A minibinder against a Cytophagales c-type cytochrome

An arginine stood out from a helix of the target, a c-type cytochrome from Cytophagales, offering a positive charge beside a nonpolar patch of prolines, methionine and aromatic rings. The binder facing it was a helical protein of 69 residues. Nothing was measured in a laboratory: every structure was modelled, and every effect was judged from the predicted interface.

Target sequence: MKKSAIILAAFLIFYGCSDSGKNNKIDEAQITAPSNTVEELTVKAGLEMLQTNCYACHNPNTTSHDEMLAPPLAGIKNRYKNAHTSREEFIAAMSDFISMPTEEKALMKGPINRFGLMPKPPLSKKEDIEALVSFIYDNPIETPEWFAEHYKEQYGEEWKEQ

Starting binder: PAEFFEALSPSKRQRFLEFLRDLPGMAEELLAALEAGGAAASPEAEEELKQEMIDFFVFGDNEAAAESQ

Predicted complex (target, then binder):
């Protein structure tokens, strides 16, 4: 059985795979084009999630403490970092609270007197909640411009984000 | 944190003490830490008391509404 010509055709298919490798050497001009790395797209998507699901109540663009409907997110972040020494524990604890808020789970019980218990946000999937909380941990959080002065007036120390 | 608490107005001290008494599971430990002053309490209890005071006064307490009453 002489199948040498058929084997040569299959061998040309292997060259197609090798040409794929060459196509992976994209022009450096396109690679060096500014903006939109995977990291930048991930940060942008995380910020959009935060804005969409949280900013209606945790609004960093308020002009005074009296306008707040919920505590500033930067303060919540610091509180969870003080309570949880690892990224994994931080994410687990905050995600658990967001997924099913109860007074028992609330780390910050004082704000309940003013705002009531945080209602469950419109995030249904645990994976989406964990991604949002991971973004909060990994990134600087917008803080209202009035907050540093308010913190100093109420507690007597300078505000510092962790 | 005991120093901060002692500097509060009587109204603020009263509201915080009432809040602490109603905390599930932690009230007695935090009240004892507050009475002992920071030096006698464990570092963990003192840190928790500090965080509860920040939560209550910085984030939760509505000083403007309290003044209007």
């Amino acid at each position: 059985m002489k199948k040498s010509a058929i084997i040569l055709a299959a061998f040309l298919i292997f060259y197609g795979c090798s040409d794929s490798g060459k196509n992976n050497k994209i022009d450096e001009a396109q690679i060096t084009a500014p903006s939109n790395t995977v990291e930048e797209l991930t940060v942008k998507a995380g910020l959009e999630m935060l804005q969409t699901n949280c900013y209606a109540c945790h609004n960093p663009n308020t002009t005074s403490h009296d306008e707040m409907l919920a505590p500033p997110l930067a303060g919540i972040k610091n509180r969870y970092k003080n309570a949880h020494t690892s990224r994994e524990e931080f994410i687990a604890a905050m995600s658990d609270f967001i997924s099913m808020p109860t007074e028992e789970k609330a780390l910050m019980k004082g704000p309940i007197n003013r705002f009531g218990l945080m209602p469950k946000p419109p995030l249904s999937k645990k994976e989406d909640i964990e991604a949002l909380v991971s973004f909060i941990y990994d990134n600087p959080i917008e803080t209202p411009e009035w907050f540093a002065e308010h913190y100093k007036e109420q507690y007597g120390e300078e505000w510092k984000e962790q | 944190p005991a120093e901060f608490f002692e500097a509060l107005s009587p109204s603020k001290r009263q509201r915080f003490l009432e809040f602490l008494r109603d905390l599930p599971g932690m009230a007695e430990e935090l009240l004892a830490a507050l009475e002992a002053g920071g030096a006698a309490a464990s570092p963990e209890a003192e840190e928790e008391l500090k965080q509860e005071m920040i939560d209550f006064f910085v984030f939760g307490d509505n000083e403007a509404a309290a003044e209007s009453q």

The binder's fourth helix made most of the initial contacts. Its E48, E52 and D55 formed salt bridges with that arginine, R79, while I54, V58 and F59 met the nonpolar patch. Each round mutated the best design so far, the incumbent, and was compared with it. All mutations were in the binder.

The first round, F4I+K50D+V58A, was expected to hurt. Binder F4 and K50 had rested against target Y155, and V58 against F147 and Y151. Smaller side chains may have covered these rings poorly, but the variant could not be placed reliably, and the starting design stayed.

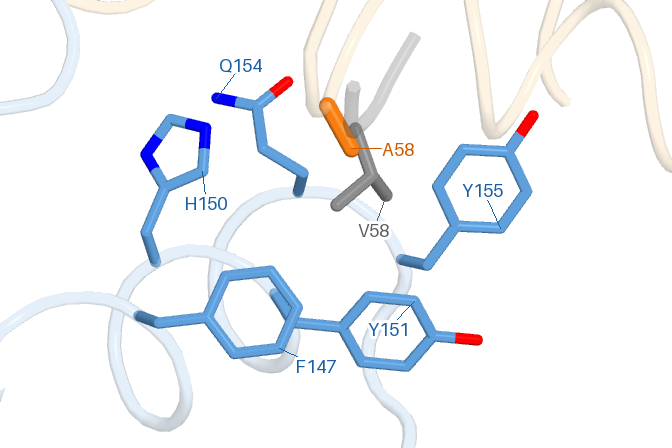
V58A near target F147, H150 and Y151, with the old side chain gray, the new one orange and target residues blue. Dashes in these pictures mark polar contacts in a single prediction; the discussion ignores those that don't recur across predictions.

E48N+F56N was expected to make little difference and was not kept. Position 48 gave up its salt bridge to target R79, while position 56 only grazed G110 with either side chain. E48 thus seemed dispensable, perhaps because other acids served the same arginine.

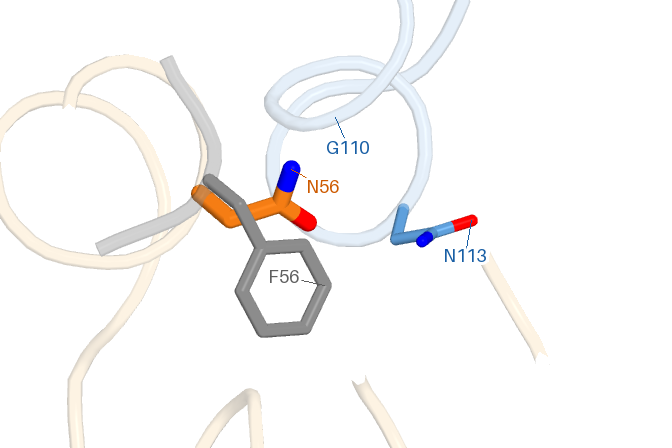
F56N beside target G110 and N113.

Round three, L23Q+N62K, was expected to help, and it became the incumbent. Loop position 23 drew back from target K109, and K62 lay against R114 as the asparagine had. Binder G60 gained a backbone hydrogen bond to N113, a possible source of the gain that could not be assigned to either mutation.

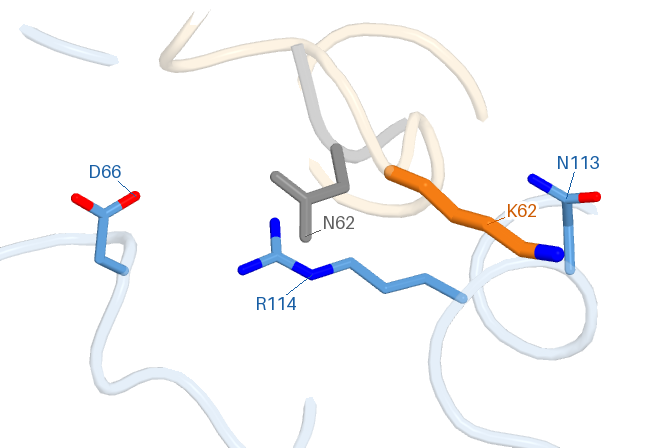
N62K with target D66, N113 and R114.

F19Y+Q51R+F56L was expected to hurt badly. On the second helix, Y19 gained a hydrogen bond to the backbone of target G110 but left N113, and position 56 remained marginal. R51 brought a positive charge close to target R79, where glutamine had lain against both R79 and N82. Repulsion was a plausible cause, and the bonds from binder E47 to N82 and V58 to H150 also vanished.

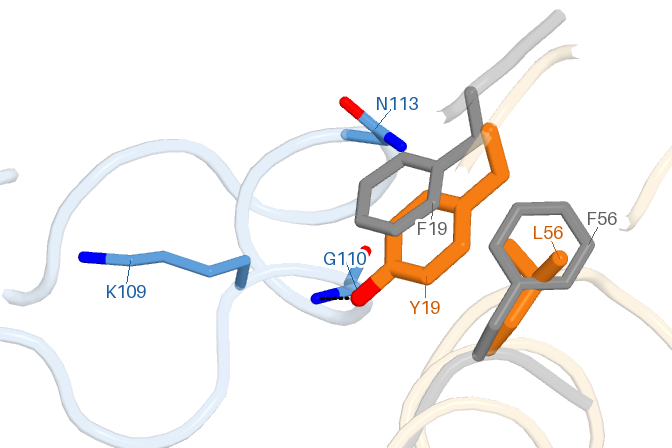
F19Y and F56L near target K109, G110 and N113.

A large setback was also expected from V58F+F59Y. The ring at 58 reached target H150 and Y155 as well as F147 and Y151, while Y59 exchanged G75 and F147 for P111. Binder F4, E47 and K50 each lost a contact, suggesting that the added bulk had shifted the helix.

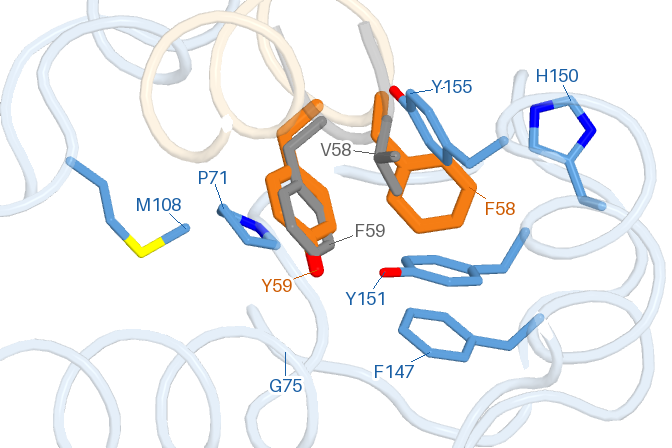
V58F and F59Y among target P71, M108, F147 and Y151.

In round six, K12L+E47L was expected to hurt. Position 12 lost its faint touch on target Q154, and leucine at 47 could not keep glutamate's hydrogen bond to N82. Binder G60 also lost its bond to N113, and new contacts elsewhere apparently did not compensate.

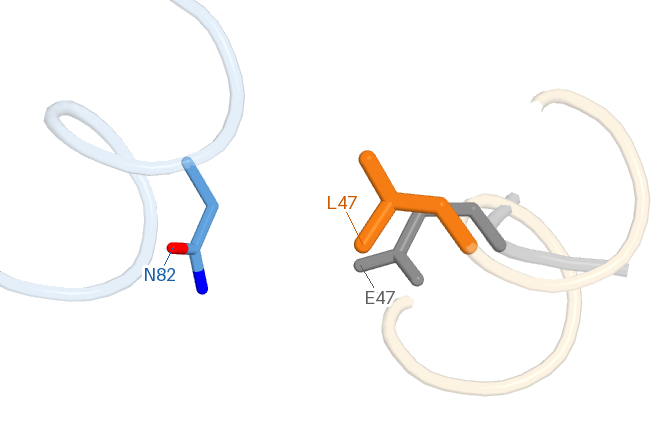
E47L beside target N82.

I54F+F57L was expected to hurt considerably. F54 retained isoleucine's contacts with target Y151 and Y155 and extended to R79, while L57 settled against Q154, which phenylalanine had only brushed. Binder E47 and Q51 both parted from N82, so the ring at 54 may have crowded that end of the site.

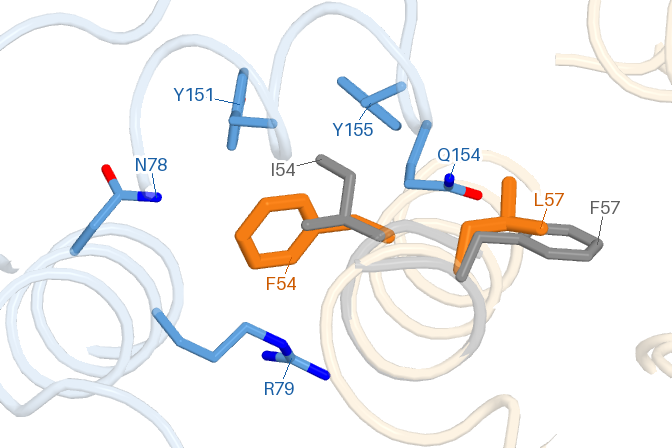
I54F and F57L with target R79, Y151, Q154 and Y155.

The pair E52Q+F56H was expected to hurt. Glutamine preserved the size of E52 but lacked its charge, and the salt bridge with target R79 faded to a passing contact. H56 lost its weak hold on G110 and N113. Since position 56 had tolerated asparagine, the missing charge was the likelier cause.

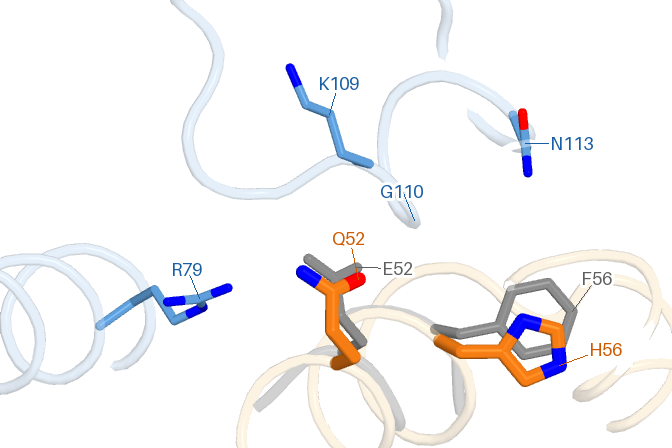
E52Q and F56H near target R79, G110 and N113.

Round nine, F19H+Q51Y+D55M, was expected to do serious harm. It altered the ring covering target K109, G110 and N113, enlarged the residue beside N82, and removed an acid paired with R79. With no dependable binding arrangement, these possible causes could not be separated.

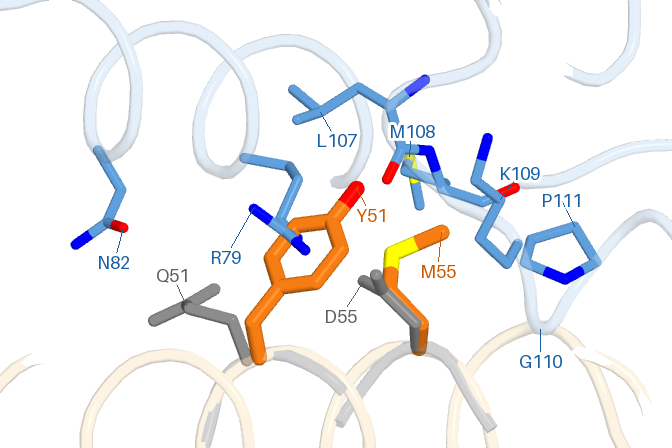
Q51Y and D55M near target R79, N82 and M108, overlaid on the earlier pose.

E47L+F57W+F59H, too, was expected to hurt severely. Binder F59 had filled the patch formed by target P71, P72, G75, M108 and F147, which a smaller, more polar histidine probably suited less well. The bonding group at 47 was also gone and position 57 was bulkier, but the complex was too uncertain to show their effects.

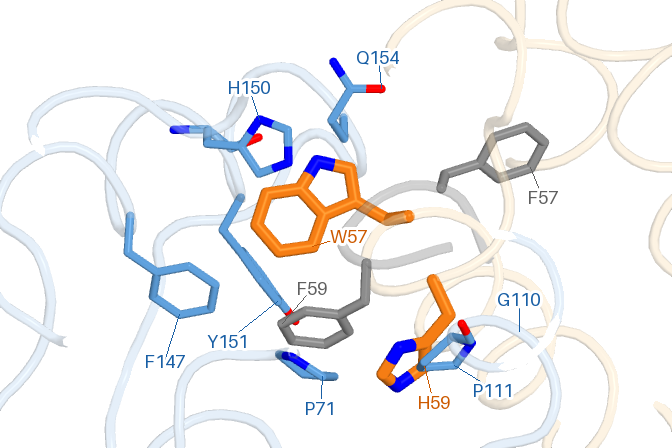
F57W and F59H near target P71, F147 and Q154, overlaid on the earlier pose.

Q51F+V58A was expected to hurt. F51 still lay against target R79 and N82, although binder E47 lost its bond to N82. A58 kept the backbone hydrogen bond to H150 but no longer reached F147 or Y151. Taken with V58F, this suggested that valine was about the size the space allowed.

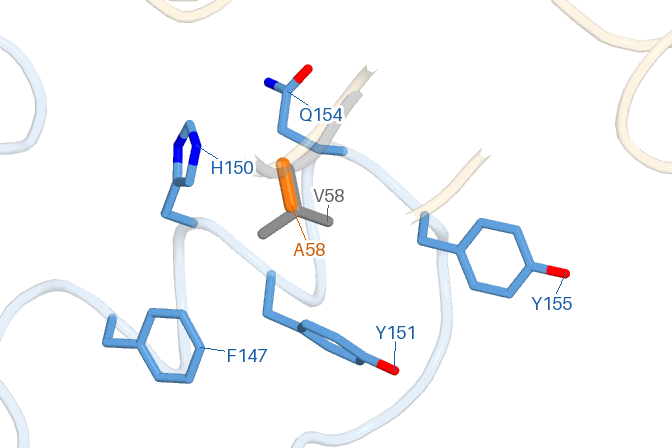
V58A facing target F147, H150 and Y151.

For K12E+E52N, the expectation was again harm. Neither new residue held a steady contact, so the touch on target Q154 and a salt bridge to R79 were lost. Binder D55 also lay less closely against R79 and F59 left P71, as though the helix had slipped without the charge at 52.

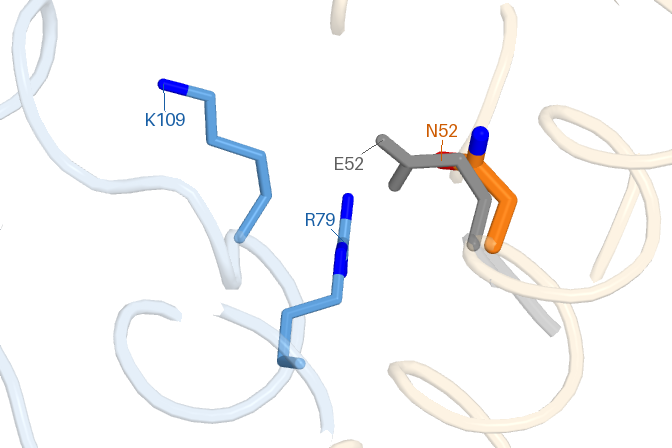
E52N near target R79 and K109.

Round thirteen, E47Y+D55L, was expected to hurt greatly. It removed the acid bonded to target N82 and the one paired with R79, and no convincing complex emerged. Leucine might have suited nearby M108, but it could not balance an arginine's charge.

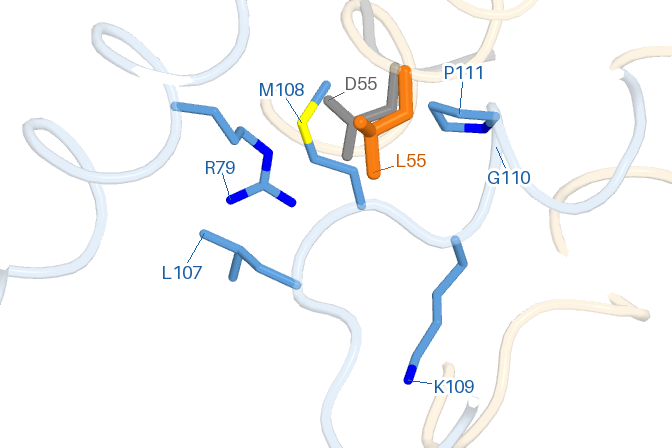
D55L near target R79 and M108, overlaid on the earlier pose.

D22K+F59Y was expected to help and became the incumbent. Position 22 had no steady target contact before or after. Y59 traded target G75 for P111 while keeping P71, P72, M108 and, this time, F147. Binder K50 gained a salt bridge to E157. Neither mutation could claim the gain alone, but the result pointed to V58F as the problem in round five.

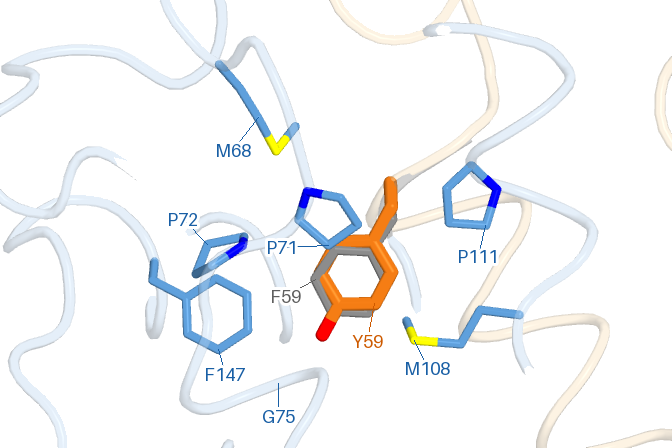
F59Y among target P71, P72, M108, P111 and F147.

F4V+K50V+D55P was expected to hurt heavily. It shrank a side chain lying on target Q154 and Y155 and removed the salt bridges to E157 and R79. Proline, lacking a backbone NH, may also have disrupted the fourth helix, though the variant's position could not be established.

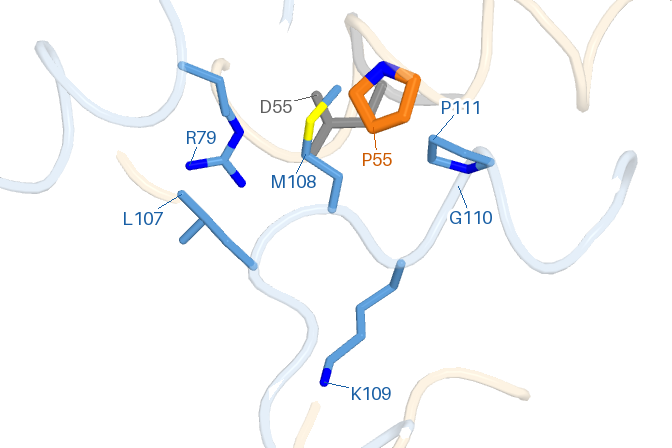
D55P near target R79 and M108, overlaid on the earlier pose.

Substantial harm was likewise expected from Q51N+F56E+Y59Q. It shortened the side chain beside target R79 and N82, put a charge where a ring had met N113, and removed the aromatic residue from the proline-rich patch. That last loss seemed especially costly, but no trustworthy complex was available to confirm it.

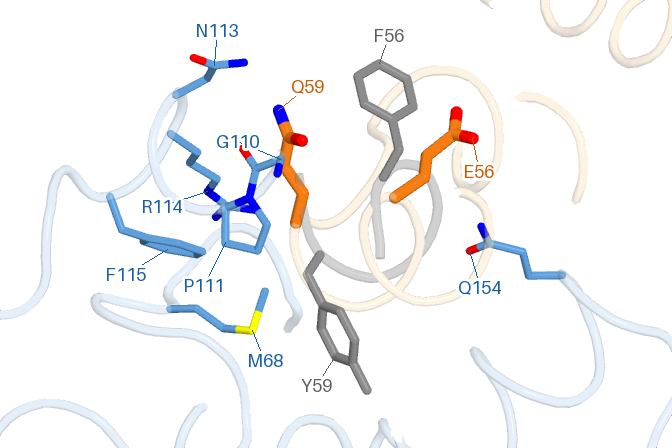
F56E and Y59Q near target P111, N113 and F115.

In round seventeen, F19N+E52D+F56L was expected to hurt sharply. Asparagine offered less surface to target K109 and G110 than F19 had, and L56 replaced the ring against N113. Aspartate kept the charge at 52 but may have been too short to reach R79. The binder's placement was again unresolved.

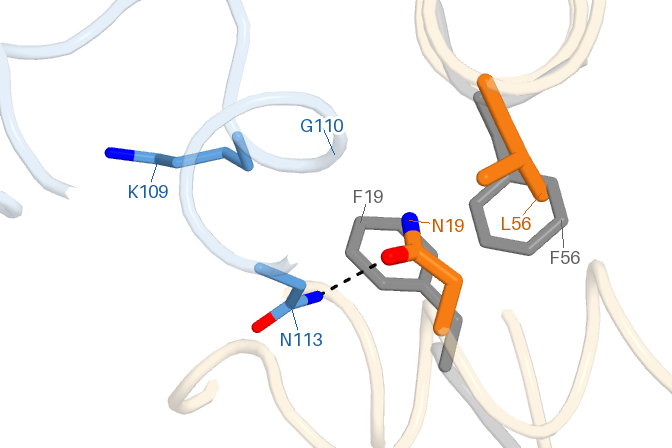
F19N and F56L near target K109, G110 and N113.

F4V+M26W+F57L was expected to help, and it replaced the incumbent. V4, on the first helix, kept target Y155 but released Q154, against which L57 now rested. In the loop, W26 lay on K109 as methionine had, perhaps covering more of the lysine's hydrocarbon chain. The credit could not be divided, although F4V and F57L now seemed unlikely causes of the earlier setbacks.

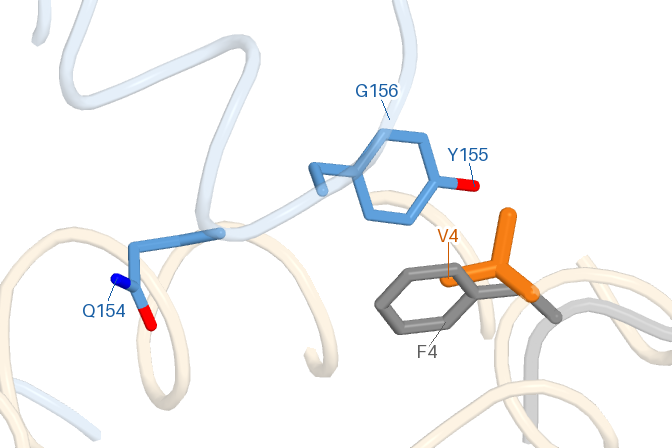
F4V beside target Q154 and Y155.

L57I+K62L was expected to hurt, leaving the incumbent in place. I57 touched target Y155 as well as Q154, while L62 kept R114 but lost N113. Binder K50 lost its salt bridge, M53 left Y155 and I54 left Y151, suggesting that even modest substitutions could unsettle the helix.

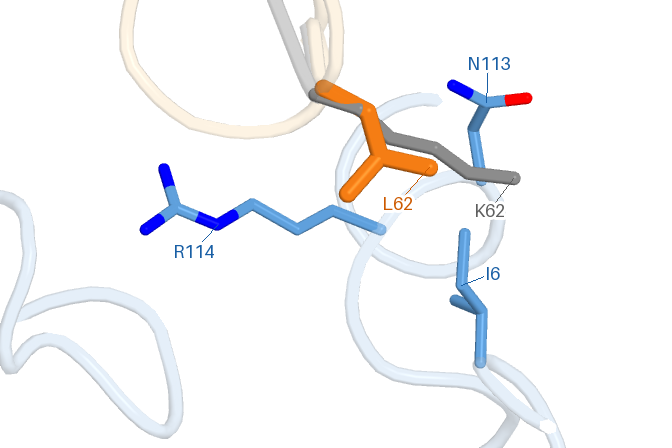
K62L near target N113 and R114, with the old binder overlaid on the new pose.

The best design overall came from round eighteen and carried F4V+D22K+L23Q+M26W+F57L+F59Y+N62K. Its interface was predicted with confidence and was far better than the starting one.

Final binder: PAEVFEALSPSKRQRFLEFLRKQPGWAEELLAALEAGGAAASPEAEEELKQEMIDFLVYGDKEAAAESQ

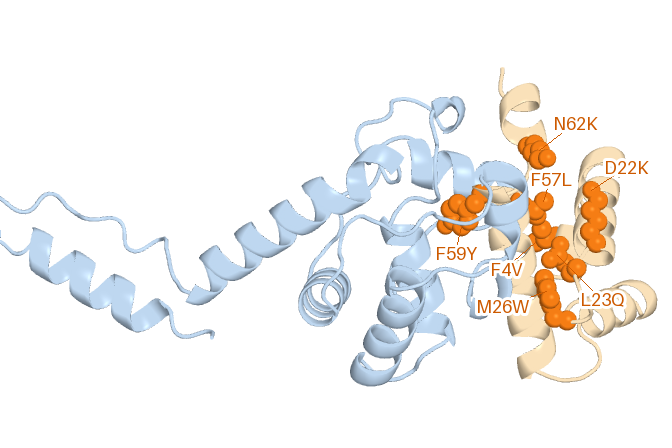
The whole final complex, with the target pale blue, the binder pale orange and side chains differing from the start as orange spheres.

The predictions favored a binder whose fourth helix answered both the charged and the nonpolar parts of the site. Target R79 called for acids at binder positions 52 and 55, and N82 for polar partners such as E47 and Q51. The patch around target P71, P72, M108 and F147 favored tyrosine or phenylalanine at 59, while Y151 suited the medium-sized, branched I54 and V58. Around this core, the favored design set F19 and W26 against target K109, L57 against Q154, K50 against E157, and K62 along N113 and R114.

The predictions disfavored variants that removed the acids at 52 or 55, placed a positive charge beside target R79, replaced F19, put rings at 54 or 58, cut 58 back to alanine, or gave 59 a smaller polar residue. Because mutations always came in groups, these preferences remained inferences, best supported where several substitutions at one position agreed.